# Swapping residues in a nanobody against a DUF1905 protein

The target is a bacterial DUF1905 domain-containing protein.

Target sequence: MKPKTYTFKAKLWIYPGNTAWHFVTINKVLAKKINDDRMEPRGGWGSIPMTVSVGDTVWDTSIFWSKDGTFLLPIKNEVRKKEGIYADDTVHVTLATRHR

Starting nanobody, numbered sequentially along the chain: EVQLVESGGGLVQAGDSLRLSCTASGRTLSDYPMAWFRQAPGKEREFVSVIIAPAGLTDYADSVRGRFSISADSAKNTVYLQMNSLKPEDTAVYYCAVARDILVLRTRDQLSDAHWGQGTQVTVSS

Predicted starting complex, target first:
């Protein structure tokens, strides 16, 4: 199956907790498009595997469903350090679907 | 239907280590948020640790940080909790849980969307 790609900008934010997890939110409009583009039915569980590009860094992860109809994309520390991005920055993101 | 089975509990002395296992059946769950909670007698179930293995994310309750370590083996559909330097205060039934929404596992207000195991007893004597 041919990968589908999505490009967007989103603000980096910190999830409150004991470890400062950093996410960007994939808004409801794009989340709906990602869901609509899927060849497989959602089972109501889990994540969608993605290859992610931010600046010069490419890595594999997943996007995680939130009950408000969005997805959350974690931006791990090594990517943030390499790309010099911090909470409240706008991050330019490219997602590409991948097989599990 | 998803089912979670915990194992590895037991009776140990303060300062000892234990490793708990949680094996999922019915579906592959290693790419979902998975967590450990515990419930001591007369207390509410409390958060212990969470892993989101595909994202390389872990978190811990302050009371166990530095002593407990969560990990996953996706080939075995299993999540582990390595518990070191155990204290009598760690005595509880330990439950594993899986959820589709990561934010649910971290709040005291989770109501319905998580699947829970039956629990495994950990008893730490002084």

All structures and binding effects here are computed, not measured, and may be mistaken.

## Round 1: R106->W

The binder's R106, in CDR3, rests against target Y15. Would the R106->W variant outcompete the starting design?

Result: No, it is predicted to lose, and the swap is dropped. The complex cannot be placed reliably, so any explanation is tentative: a rigid indole may fit beside Y15 less easily than flexible arginine.

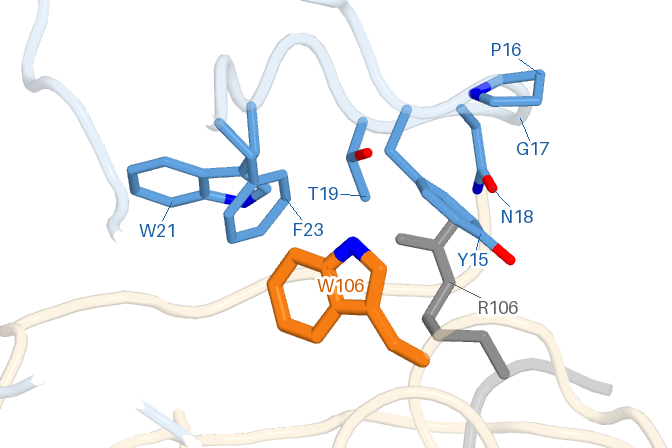
R106->W near target Y15 and W21, with the old side chain gray, the new one orange and target residues blue. In every panel, a dashed line is a polar contact in that particular model; the text goes by what most predictions agree on, which may be fewer bonds.

## Round 2: V50->A and R100->N

Binder V50 in CDR2 touches target W21, and binder R100 in CDR3 lies against target W45 and W65. Do V50->A and R100->N together gain or lose affinity?

Result: They lose predicted affinity and are discarded. No dependable pose emerges. Both shorten side chains that cover tryptophans, but either could be responsible.

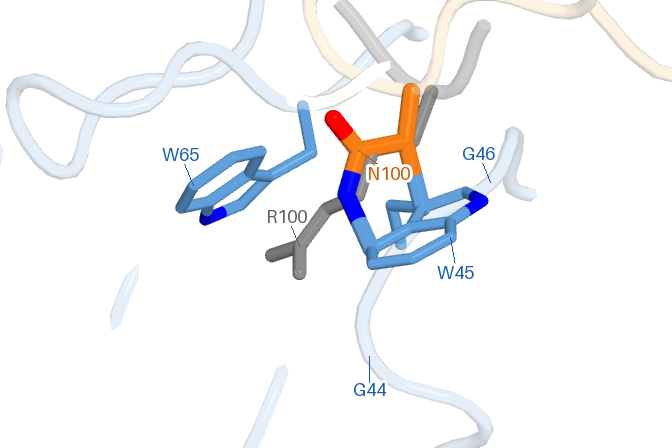
Binder R100->N near target W45 and W65.

## Round 3: A55->L

Binder A55 in CDR2 meets target F64 and P74. Does the A55->L variant bind less well than the best design so far?

Result: Yes, less well in the prediction, so alanine stays. The pose is uncertain, though leucine may be too bulky here.

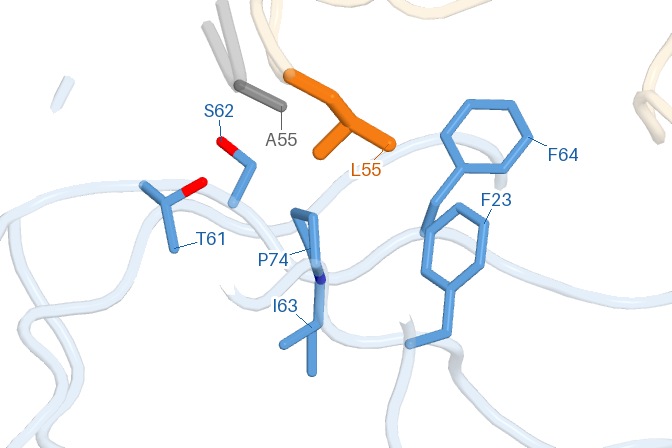
A55->L near target F64 and P74.

## Round 4: D101->Y

Binder D101 in CDR3 contacts target W65 and S66 and hydrogen-bonds to the K67 backbone. Does D101->Y improve affinity?

Result: Yes, predicted affinity improves greatly, and the swap is kept. Tyrosine gives up that hydrogen bond but lies along target W65, S66 and K67. Binder I102 gains a backbone-to-backbone hydrogen bond with target W65, and binder D113 a salt bridge with target K67, although CDR1 loses hydrogen bonds. The broad ring probably covers this strand better and helps seat CDR3.

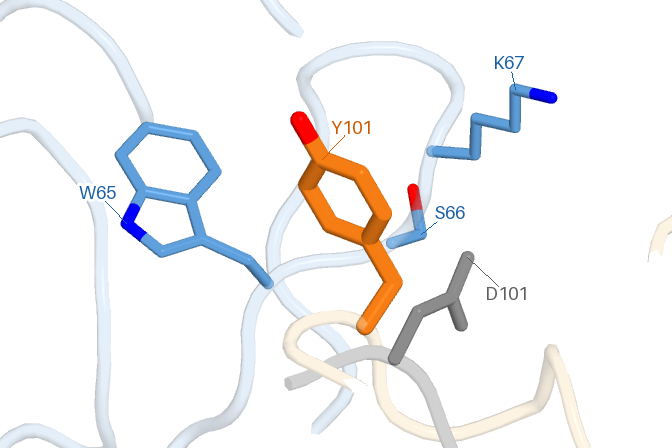
D101->Y beside target W65, S66 and K67.

## Round 5: A55->M

Binder A55 still sits against target F64 and P74. Is this binder improved by A55->M?

Result: It appears not; predicted binding worsens sharply, and the swap is rejected. Methionine also reaches target I63, but binder P54 loses target F64 and binder R106 loses target Y15. With leucine also unfavorable, this spot seems to have little spare room.

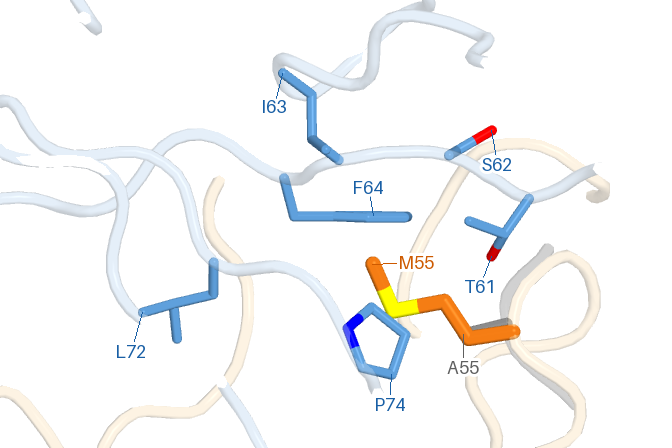
A55->M near target I63, F64 and P74.

## Round 6: L103->G

Binder L103 in CDR3 nestles among target Y15, W21, F23 and L72. Would the L103->G variant outcompete the best design so far?

Result: No, it is expected to lose, so leucine remains. Glycine's backbone hydrogen-bonds to target Y15, which probably cannot repay the lost hydrophobic packing.

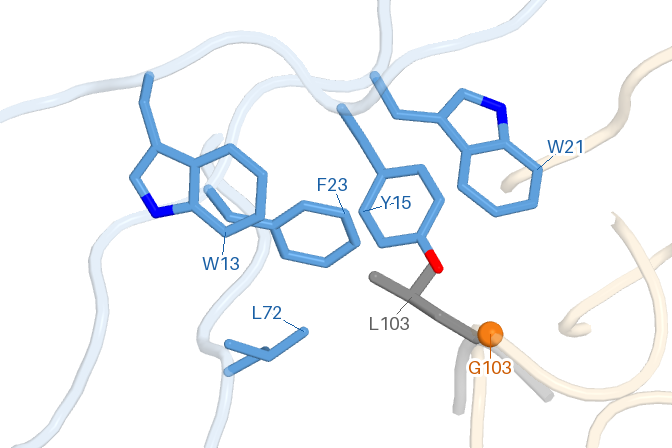
L103->G near target Y15, W21, F23 and L72.

## Round 7: D31->W and I52->L

Binder D31 in CDR1 now forms a salt bridge with target R42, while binder I52 in CDR2 touches target W21 and F64. Do D31->W and I52->L gain or lose affinity?

Result: They gain predicted affinity, and both carry forward. W31 trades the salt bridge for packing against target R100 and backbone hydrogen bonds with target S47. L52 keeps the same aromatic partners, while binder L103 loses target W21 and L72. Firmer CDR1 anchoring may help, but the two swaps' effects cannot be separated.

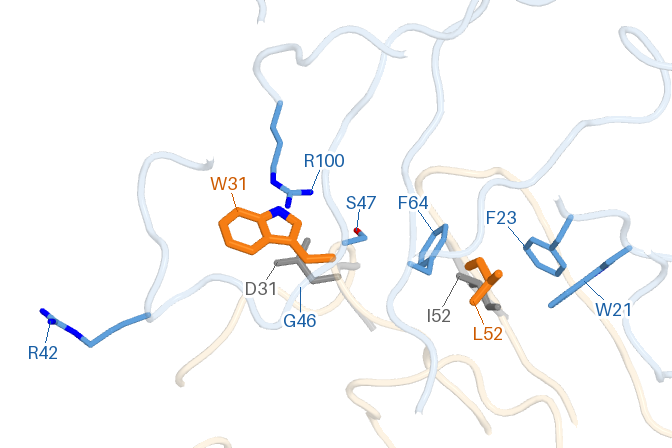
D31->W and I52->L near target W21, R42, S47, F64 and R100.

## Round 8: I102->V

Binder I102 in CDR3 contacts target Y15, F23, F64 and L72, and pairs its backbone with W65. Does the I102->V variant bind less well?

Result: No, it is predicted to bind better and becomes the best design so far. Valine lets go of target Y15 but retains the rest. Its smaller branched side chain may fit this hydrophobic patch more comfortably.

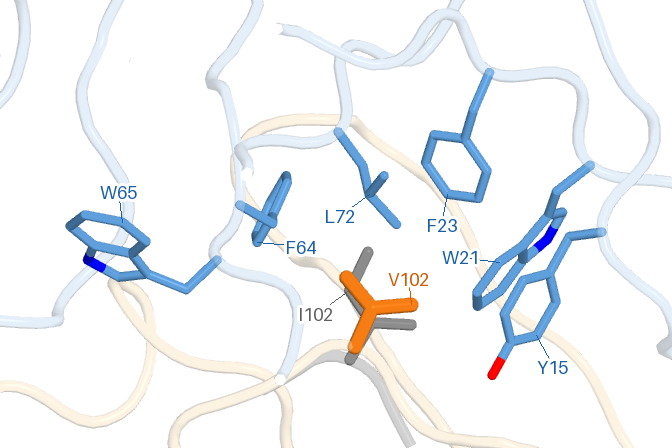
I102->V near target F23, F64, W65 and L72.

## Round 9: Y32->H and V102->W

Binder Y32 in CDR1 leans on target W45 and G46; binder V102 fills the target's F23, F64 and L72 patch. Do Y32->H and V102->W improve affinity?

Result: No, computed affinity drops steeply, and neither is kept. H32 adds a hydrogen bond to the target's G46 backbone, and W102 reaches target Y15 and W21. However, binder P33, P54 and A55 lose contacts with target F64, S62 and P74, respectively. Tryptophan may crowd the interface, though histidine could also be to blame.

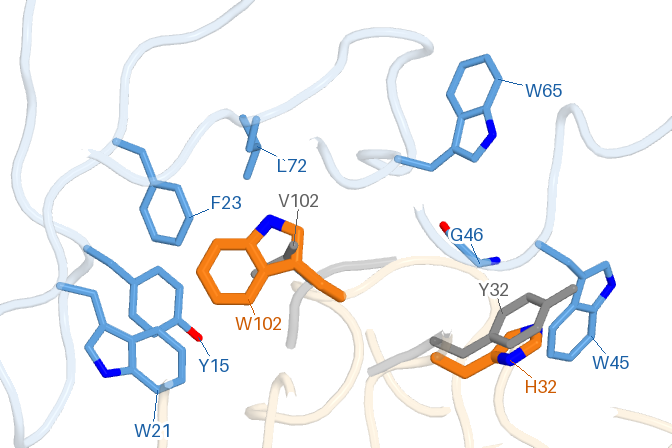
V102->W and Y32->H near target W21, F23, W45 and G46.

## Round 10: A99->P

Binder A99 in CDR3 has no lasting contact with the target. Is this binder improved by A99->P?

Result: It appears not; modelled binding is much worse, so alanine stays. Proline only grazes target W45, and binder L57 loses target P74. These contacts explain little; proline's restricted backbone may distort CDR3.

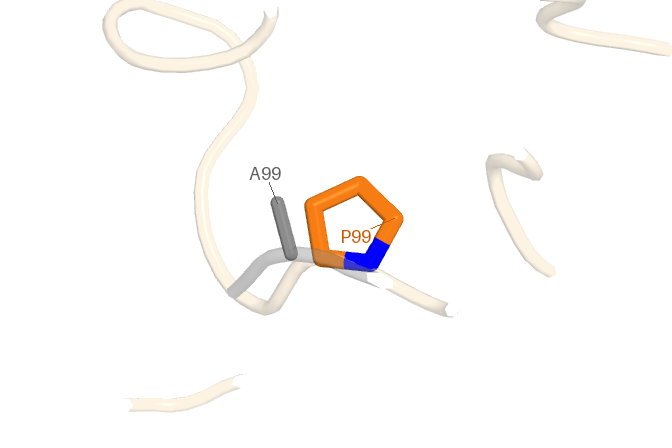
A99->P, with no target residue close enough to be drawn.

## Round 11: L52->M

Binder L52 lies against target W21 and F64. Would the L52->M variant outcompete the best design so far?

Result: No, it would plausibly lose on the predictions, and it is set aside. Methionine touches the same rings, while binder P54 loses target S62. A branched side chain may hold CDR2 more steadily than a flexible one.

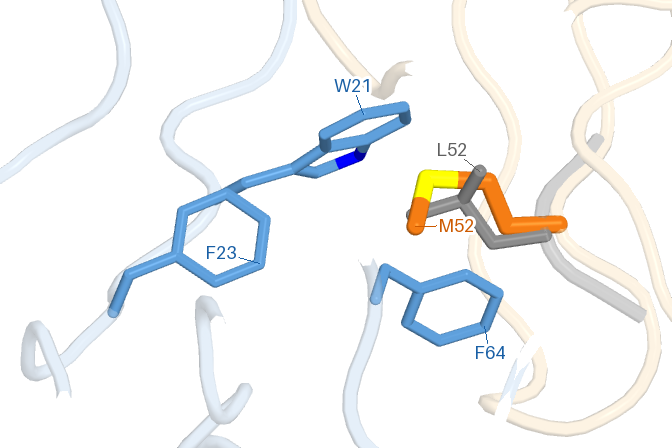
L52->M near target W21, F23 and F64.

## Round 12: L57->R

Binder L57 in CDR2 contacts target W21 and P74. Does L57->R gain or lose affinity?

Result: It loses a great deal of predicted affinity and is dropped. No trustworthy pose is available, but a positive charge probably suits this nonpolar spot poorly, especially with target K76 nearby.

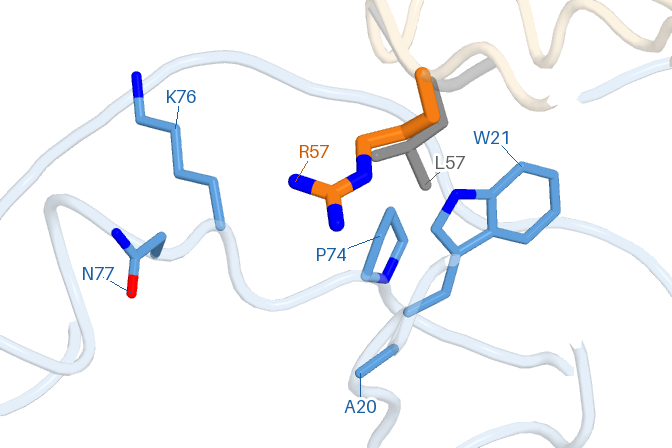
L57->R near target W21, P74 and K76.

## Round 13: Y101->D

Binder Y101 runs along target W65, S66 and K67. Does the Y101->D variant bind less well?

Result: Yes, far less well in the model, so tyrosine stays. Aspartate restores the hydrogen bond to the target's K67 backbone, but binder D59 and Y60 lose their hold on target N18. This reversal of round 4 suggests that the ring helps position the wider interface.

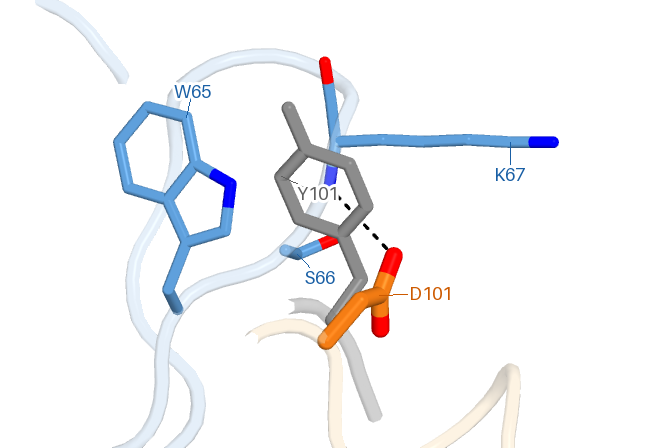
Y101->D beside target W65, S66 and K67.

## Round 14: S112->N

Binder S112 in CDR3 just brushes target K67. Does S112->N improve affinity?

Result: No, predicted affinity is about steady, and serine is retained. Asparagine makes no consistent target contact, while binder V104 picks up target Y15. Position 112 seems too peripheral for this swap to matter.

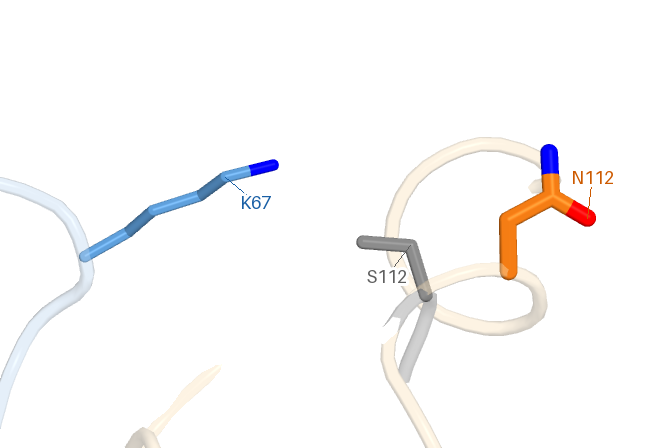
S112->N near target K67.

## Round 15: L52->Y and Y101->V

Binder L52 touches target W21 and F64, and binder Y101 covers target W65 to K67. Is this binder improved by L52->Y and Y101->V?

Result: It appears not; predicted binding worsens greatly, and both are rejected. The pose is unreliable. Tyrosine may crowd position 52, or valine may cover too little at 101; the pairing leaves this unresolved.

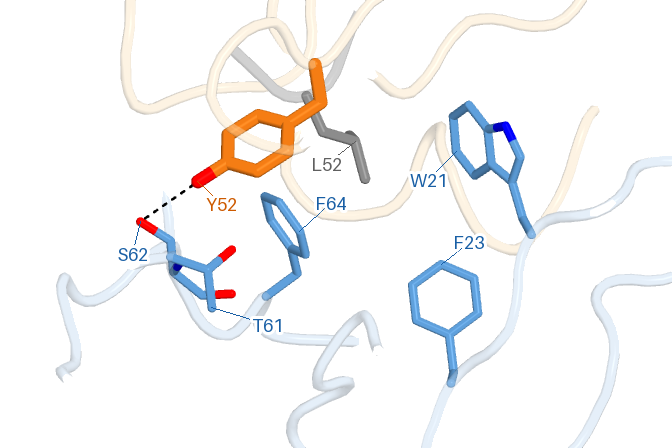
L52->Y near target W21, F23 and F64.

## Round 16: Y32->L

Binder Y32 rests on target W45 and G46. Would the Y32->L variant outcompete the best design so far?

Result: No, it is predicted to lose by a wide margin, so tyrosine remains. Leucine keeps both partners and CDR3 gains contacts, but binder P33 loses target F64, as in round 9. Tyrosine's large, flat ring may position CDR1 better.

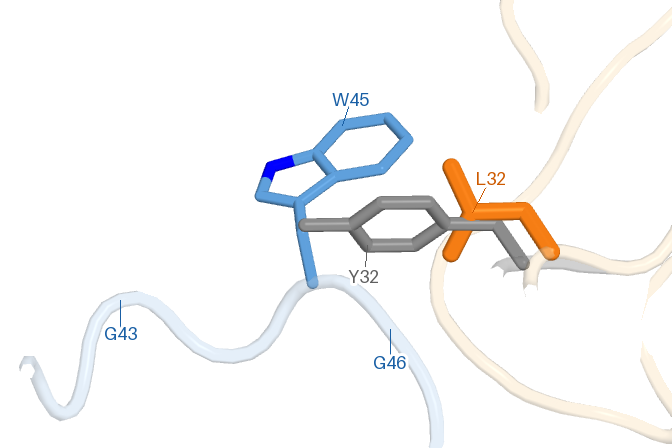
Y32->L near target G43, W45 and G46.

## What does this target want from a binder?

The best design overall comes from round 8 and carries D31->W, I52->L, D101->Y and I102->V. It is predicted to bind far better than the start, with a confidently modelled interface.

Final sequence: EVQLVESGGGLVQAGDSLRLSCTASGRTLSWYPMAWFRQAPGKEREFVSVILAPAGLTDYADSVRGRFSISADSAKNTVYLQMNSLKPEDTAVYYCAVARYVLVLRTRDQLSDAHWGQGTQVTVSS

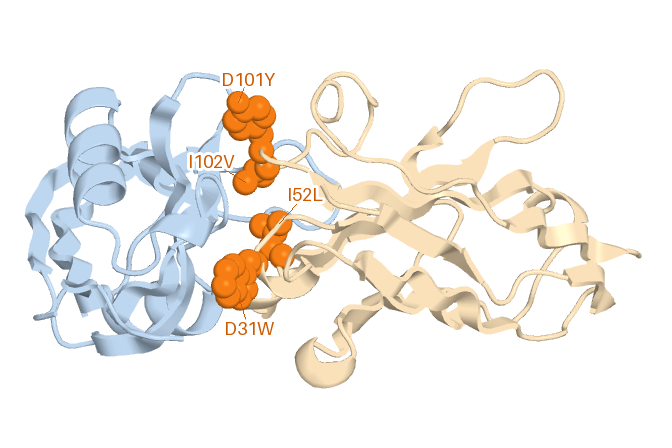
The final complex, with the target pale blue, the binder pale orange and side chains that differ from the start as orange spheres.

The predictions favor closely fitted nonpolar side chains on the target's aromatic surface. In CDR3, they favor tyrosine at 101 along target W65 to K67, and compact valine at 102 against target F23, F64 and L72, its backbone paired with W65. Leucine at 103 is preferred to glycine.

In CDR2, they favor leucine at 52 against target W21 and F64, small alanine at 55, and leucine at 57 against target W21 and P74. In CDR1, they favor tyrosine at 32 on target W45; tryptophan at 31 is supported only together with L52. Binder T58, D59, Y60 and R65 supply hydrogen bonds to target N18, T19 and W21, though no swap tests them.

The predictions argue against bulk at 55, methionine at 52, arginine at 57, proline at 99, aspartate at 101 and tryptophan at 106. An extra contact is not enough on its own, especially when neighboring residues lose theirs.